Substitutions in a nanobody against a putative amidase

The target was a putative amidase domain-containing protein from Eubacteriales.

Target sequence: MKNSGFYIMEYNREKAVEYAAKWAFSRNPQYYNFDKLGGDCTNFVSQVIFAGGGVMNYTPVYGWYYLSAQKRTASWTGVNYLYNFLTSNKGSGPFAEQVDAKDIKPGDIIQLSFGGAPNYNHSLVVVKVGLKSSAENIYIAAHTEDRFDYPLTNYSWSDIRYLHICGIRKNL

Starting nanobody, numbered sequentially along the chain: QLQLVESGGGLVQAGGSMRLSCAASGSVIFRYSGWHRQAPGKQRELVAAIYSGLTVYDDSVKGRFTISRDNTKNTVYLQMNSLKVEDTAVYYCARQSNSRDGYAYWGQGTQVTVSS

Co-folded model of the target and the binder:
Amino acid sequence: MKNSGFYIMEYNREKAVEYAAKWAFSRNPQYYNFDKLGGDCTNFVSQVIFAGGGVMNYTPVYGWYYLSAQKRTASWTGVNYLYNFLTSNKGSGPFAEQVDAKDIKPGDIIQLSFGGAPNYNHSLVVVKVGLKSSAENIYIAAHTEDRFDYPLTNYSWSDIRYLHICGIRKNL
Amino acid sequence: QLQLVESGGGLVQAGGSMRLSCAASGSVIFRYSGWHRQAPGKQRELVAAIYSGLTVYDDSVKGRFTISRDNTKNTVYLQMNSLKVEDTAVYYCARQSNSRDGYAYWGQGTQVTVSS
């Protein structure tokens, strides 16, 4: 089942959620703080995914990596760029599929559009899912408005998409 | 409107114990309560948090610090045992209400100084 040269690892959802809990109300000094430069939401979500996965994709331009504020891909900090990377990634690093709310698990990603698709504006990480499979039972963490264990339904949105992280590809 | 009042800080010898308290005015229900600390010249970092029946601790305090909550007094506590000089910092309480905006509320901070 192989893409030539890759092994699929499990995404560690516990580590992802623990990272989110640790940094939801602060900023990890290993990363630049984008609060004043358009928002930190996708930077935070990328950090959470990396905490759970441990593997970046170093493809120039279209990969997903952070080395410094000046040496990072657009997908690390941009809402739509992260979506495009996760849903199209056939190389190293995390990959995801768009799903319904019922299939979301802790550590997965949600993106909101306030003005309507295809312009998504906010990236959220799921930290808890209740027993019923609906948006009403999903709780999230986020930056630039610092949130942890925050009900998804406290947001108002025009459109929403749910990204289930399927796994992490690592070079053999 | 909502105020968080921290208390319990001060000077303590290394190896000693101290309990911090963070009381909220009013009857707001909180989903997340946590303690952060900031040492001179460093960024503020999480020490411990309690949310949805779960707790999280920074690795440097595991086994020595315990976060707990008394909902009848709307207060969150940080019990600090086996204190070390490197625990010296200003400790801040942060709590997130279940109000519409869901903002974390921050206290003014309380100084903890651990002397050798």

All structures and outcomes here were computed, and none was confirmed by experiment.

1. Against the starting design, the CDR3 variant R100K+D101G ranked higher for predicted binding. Arg100 and Asp101 had made backbone hydrogen bonds to target Tyr150 and Arg147, respectively. Now Gly101 bonded to Tyr150, Lys100 rested against target Asn154, and binder Arg31 gained a salt bridge with target Asp149. Glycine's flexibility may have let the loop resettle, although neither substitution was isolated. This variant became the parent sequence.

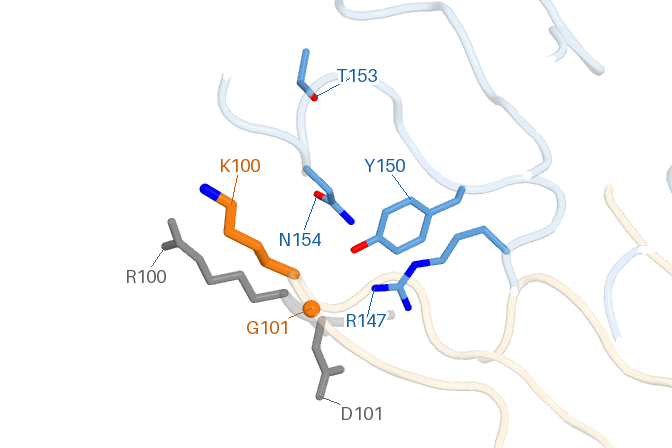
R100K+D101G near target Arg147, Tyr150 and Asn154, with old side chains gray, new ones orange and target residues blue. Here and below, any dashes link polar atoms that lie close in one sampled model; only those that persist from model to model count as bonds in the text.

2. Swapping in Q96R left a far weaker predicted binder. In CDR3, Gln96 had lain against target Phe25 and hydrogen-bonded to the backbone of target Phe148. The variant could not be placed reliably, perhaps because a longer, charged side chain fitted poorly beside these aromatic residues.

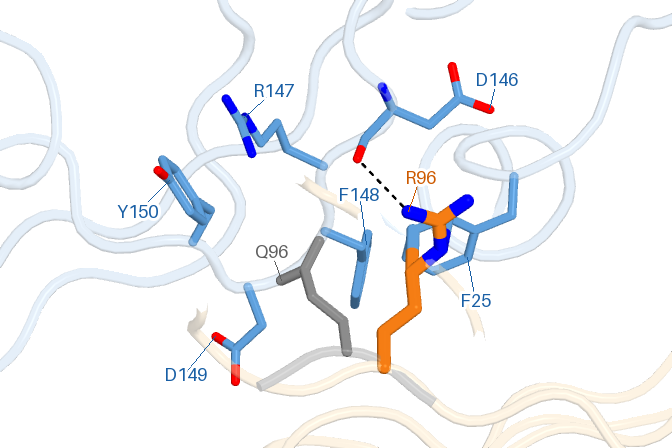
Q96R beside target Phe25, Arg147 and Phe148.

3. Introduced into the parent sequence, R31Y+Y32M+Y57N produced a large loss in modelled binding. In CDR1, Arg31 had paired with target Asp149, and Tyr32 had touched target Phe25 and Phe148; Tyr57 in CDR2 had no stable contact. No dependable pose emerged, and the CDR1 changes seemed the likelier cause.

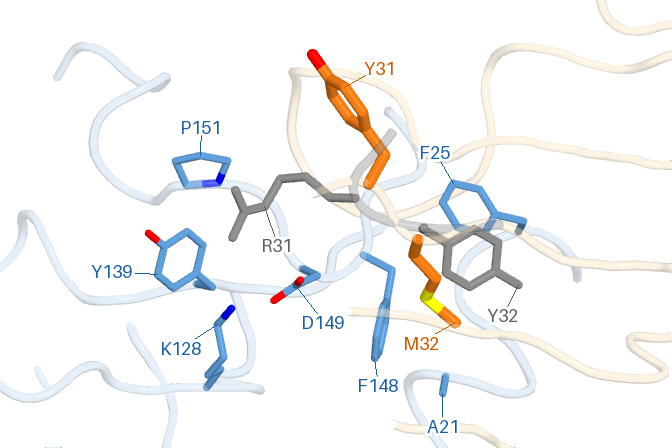
R31Y+Y32M laid onto the parent's pose, near target Phe25, Phe148 and Asp149.

4. The R31K+V56P+K100R variant was predicted to bind far less tightly than the parent sequence. It replaced the salt-bridging Arg31, the CDR2 valine lying on target helix residues Glu18 and Ala21, and the lysine against target Asn154. Proline might have distorted the backbone, but the pose was uncertain and no substitution could be singled out.

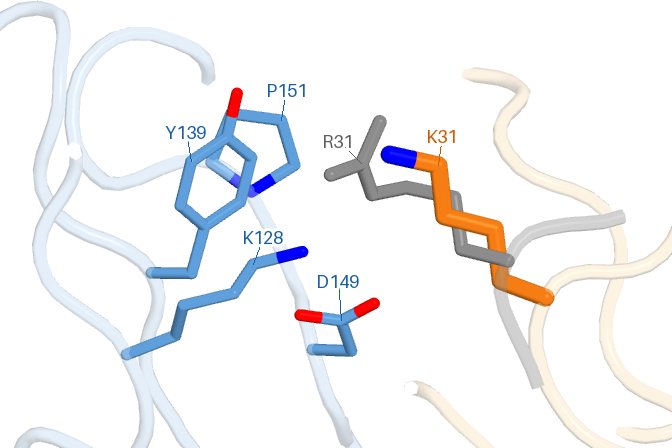
R31K near target Lys128, Tyr139 and Asp149.

5. Y32V+D58N rendered the binder less sticky toward the target in the prediction. Val32 kept target Phe25 but no longer reached Phe148, while neutral Asn58 in CDR2 gave up the aspartate's salt bridge to target Lys22. Either loss could have contributed.

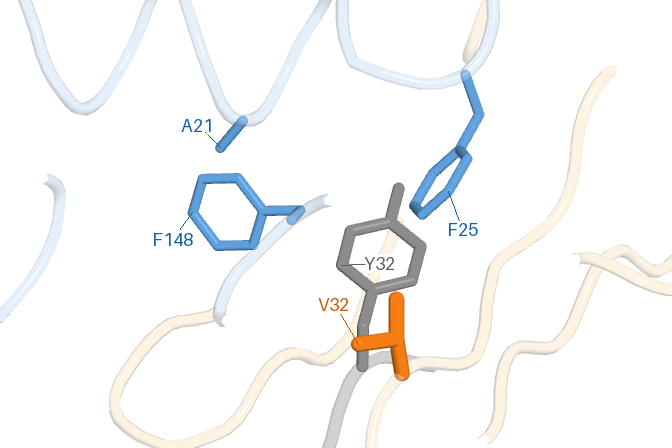
Y32V beside target Ala21, Phe25 and Phe148.

6. With K100N, computed binding deteriorated sharply. Lys100 had leaned on target Asn154, and with asparagine the complex had no trustworthy arrangement. Since the starting design had docked with arginine here, length or positive charge may have mattered.

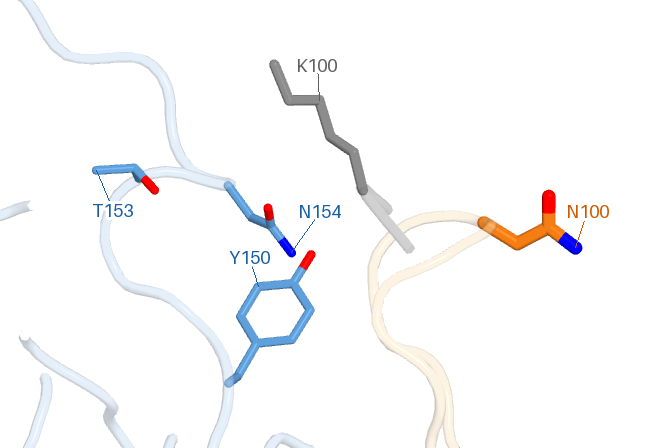
K100N laid onto the parent's pose, near target Tyr150, Thr153 and Asn154.

7. Compared with the parent sequence, A104M ranked lower for predicted binding. Both side chains met target Phe25 from the end of CDR3, but with methionine, binder Gln96 lost that ring and Arg31 lost its salt bridge. The extra bulk probably disturbed the surrounding fit.

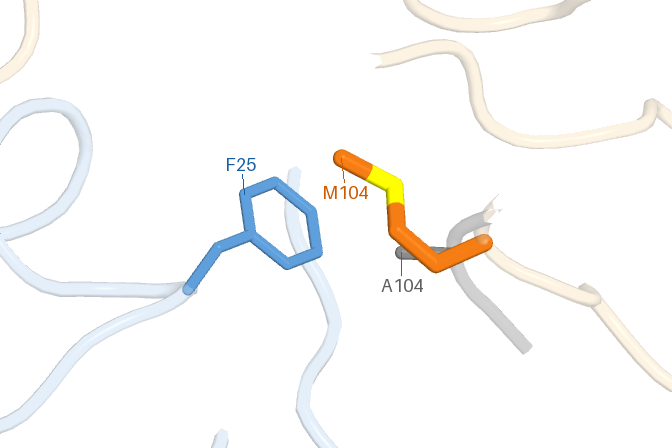
A104M beside target Phe25.

8. Substituting G101M gave a weaker predicted binder. Gly101 had bonded through its backbone to target Tyr150, whereas the variant's placement was unreliable. The loop may have needed a conformation that glycine adopts more easily.

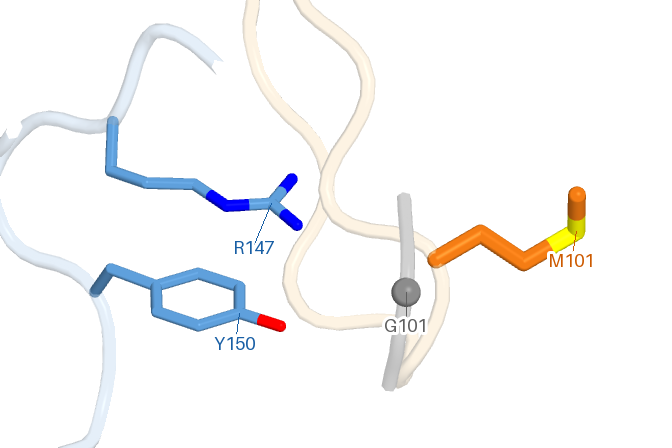
G101M near target Arg147 and Tyr150.

9. In the parent sequence, S52Q produced a large gain in modelled binding. Ser52 in CDR2 had hydrogen-bonded to target strand residues Lys128 and Asp149. Gln52 bonded only to Lys128, the pose shifted, and binder Tyr51 gained a hydrogen bond to Asp149. The longer amide side chain apparently allowed a better seating, even though binder Asp58 lost its salt bridge to target Lys22. This variant became the parent sequence.

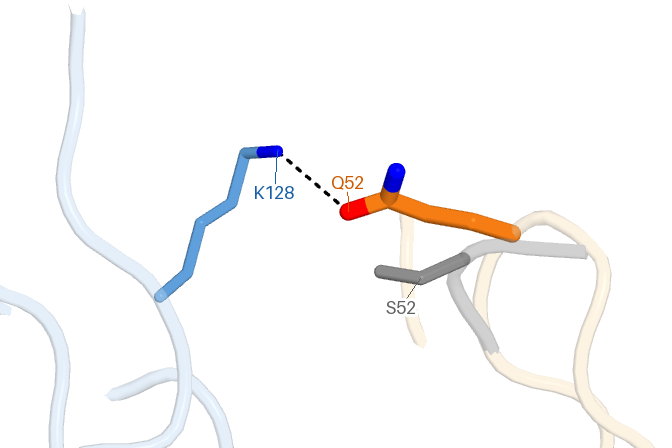
S52Q beside target Lys128, with the old binder laid onto the new pose.

10. The Y51W variant was expected to bind about as tightly as the parent sequence. Tryptophan kept this CDR2 position's contacts with target Val17, Phe148 and Asp149, including the hydrogen bond, and added Val127 and Lys128. Losses elsewhere, such as binder His36 leaving target Phe25, may have offset the gains. Tyrosine stayed.

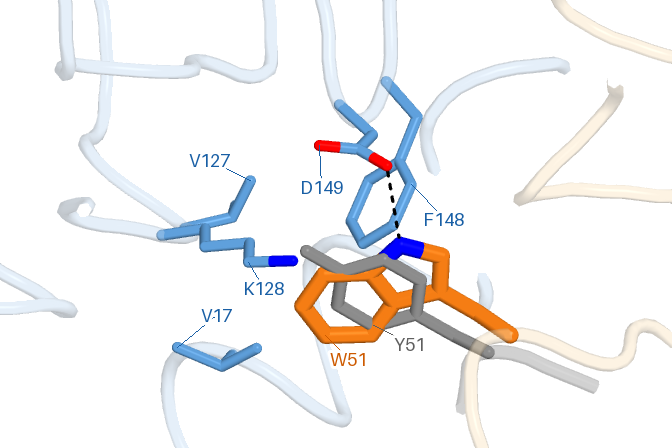
Y51W among target Val17, Val127, Lys128, Phe148 and Asp149.

11. Q96S+N98V+S99E made the modelled binder stickier toward the target. Ser96 only grazed target Phe148, where glutamine had packed. Val98 stayed on target Tyr139 without asparagine's hydrogen bond to Asp149, and Glu99 lacked even serine's faint contacts. Meanwhile binder Tyr51 reached target Val127, and binder Tyr103 reached target Tyr150, suggesting an indirect benefit from reshaping CDR3. All three substitutions entered the parent sequence.

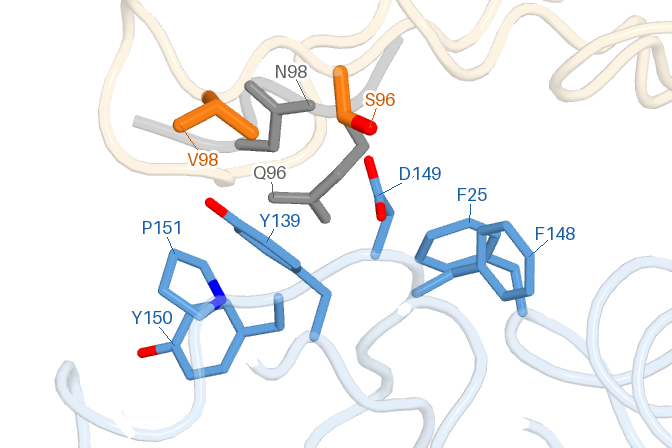
Q96S+N98V near target Phe25, Tyr139, Phe148 and Asp149.

12. With Y32G+Y51F+V56K, predicted binding fell steeply. Glycine removed the ring lying on target Phe25 and Phe148, phenylalanine lacked a hydroxyl to offer target Asp149, and lysine replaced a valine that had touched target Glu18 and Lys22. Each was a plausible cost, but no credible pose was found.

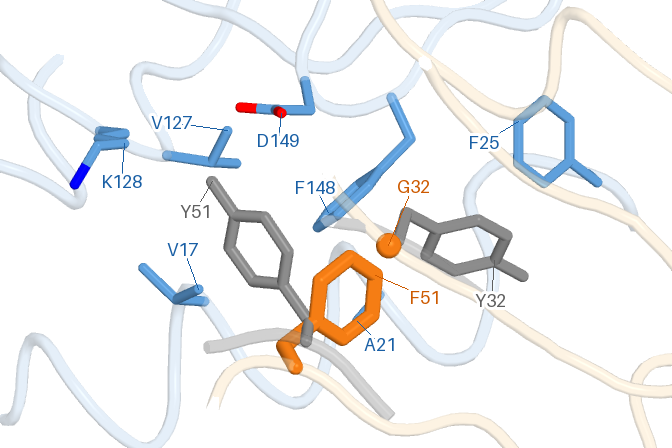
Y32G+Y51F laid onto the parent's pose, near target Phe25, Phe148 and Asp149.

13. Benchmarked against the updated parent sequence, Y51W ranked lower for predicted binding. Tryptophan made the same contacts as in variant 10, but tyrosine now already reached target Val127. Binder Arg31 and Gln52 also lost packing against target Lys128, and binder Val98 left target Tyr139. The larger ring seemingly had less to add in this background.

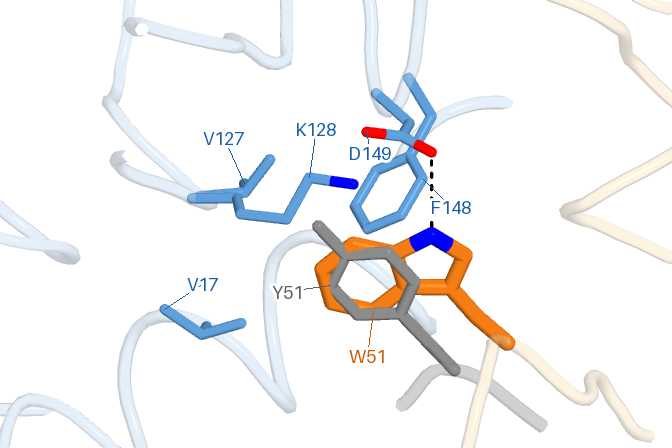
Y51W among target Val17, Val127, Lys128, Phe148 and Asp149.

14. Swapping in Q52S+V98N+A104P left a much weaker binder in the model. Ser52 scarcely reached target Lys128, losing glutamine's hydrogen bond. Asn98 kept target Tyr139 and added a hydrogen bond to it, while Pro104 still met target Phe25. The contacts pointed toward position 52, although this variant did not isolate it.

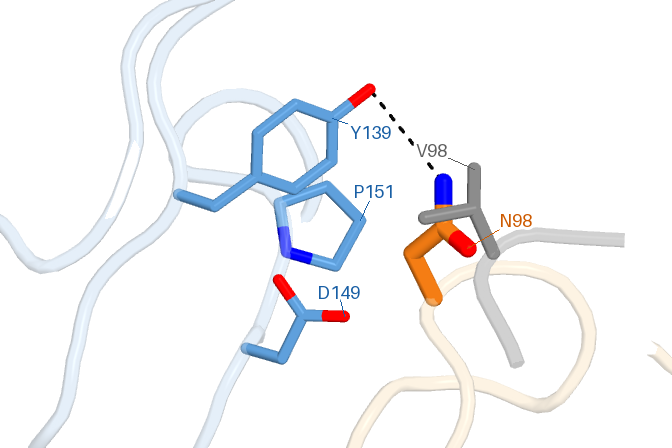
V98N near target Tyr139, Asp149 and Pro151.

15. Introduced alone, Q52S produced a large loss in computed binding. The hydrogen bond to target Lys128 again disappeared, and binder Tyr51 lost target Val17 and Val127. Together with variant 9, this suggested that glutamine's reach helped seat the neighbouring ring as well.

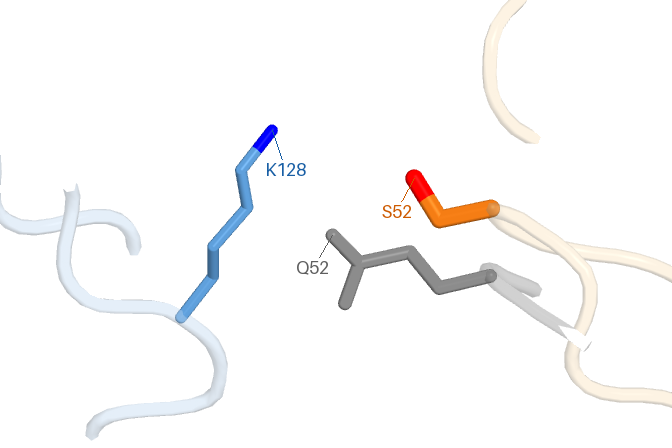
Q52S beside target Lys128.

16. The R31S+V98Y variant was predicted to bind far less tightly than the parent sequence. Ser31 replaced the salt bridge to target Asp149 with a hydrogen bond, and Tyr98 touched target Pro151 as well as Tyr139. Binder Gln52 lost its hold on target Lys128, a likely cost that could not be assigned to either substitution alone.

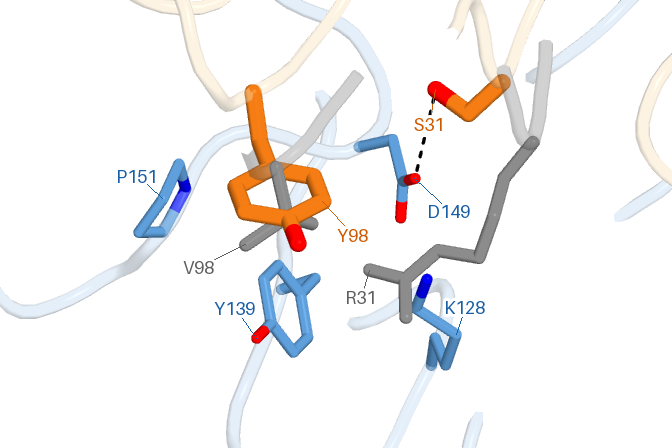
R31S+V98Y near target Lys128, Tyr139, Asp149 and Pro151.

The best design was variant 11, carrying S52Q+Q96S+N98V+S99E+R100K+D101G. It ranked far above the start for predicted binding, and its interface was modelled with confidence.

Final sequence: QLQLVESGGGLVQAGGSMRLSCAASGSVIFRYSGWHRQAPGKQRELVAAIYQGLTVYDDSVKGRFTISRDNTKNTVYLQMNSLKVEDTAVYYCARSSVEKGGYAYWGQGTQVTVSS

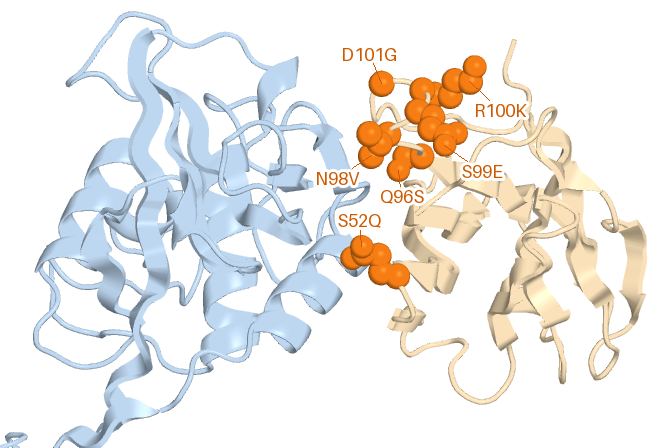
The final complex, with the target pale blue, the binder pale orange and side chains that differ from the start as orange spheres.

The predictions favored a binder that engaged target Lys128 and Asp149 with polar groups and covered the nearby hydrophobic surface. The clearest preference was for binder Gln52, a neutral side chain long enough to hydrogen-bond to Lys128 in the final pose. Binder Arg31 supplied a positive charge for Asp149, and Tyr51 bonded to the same aspartate while covering target Val17, Val127 and Phe148.

Binder Tyr32, His36, Trp106 and a small Ala104 gathered around the target's loop residue Phe25, while aliphatic Leu46, Leu54 and Val56 lay along the target helix. In CDR3, the predictions favored a long, positive residue at 100 and glycine at 101.

They disfavored serine at 52, arginine at 96, asparagine at 100 and methionine at 101 or 104, and tryptophan at 51 offered no gain. Every variant that replaced Arg31 or Tyr32 also fared worse, although neither position was changed alone.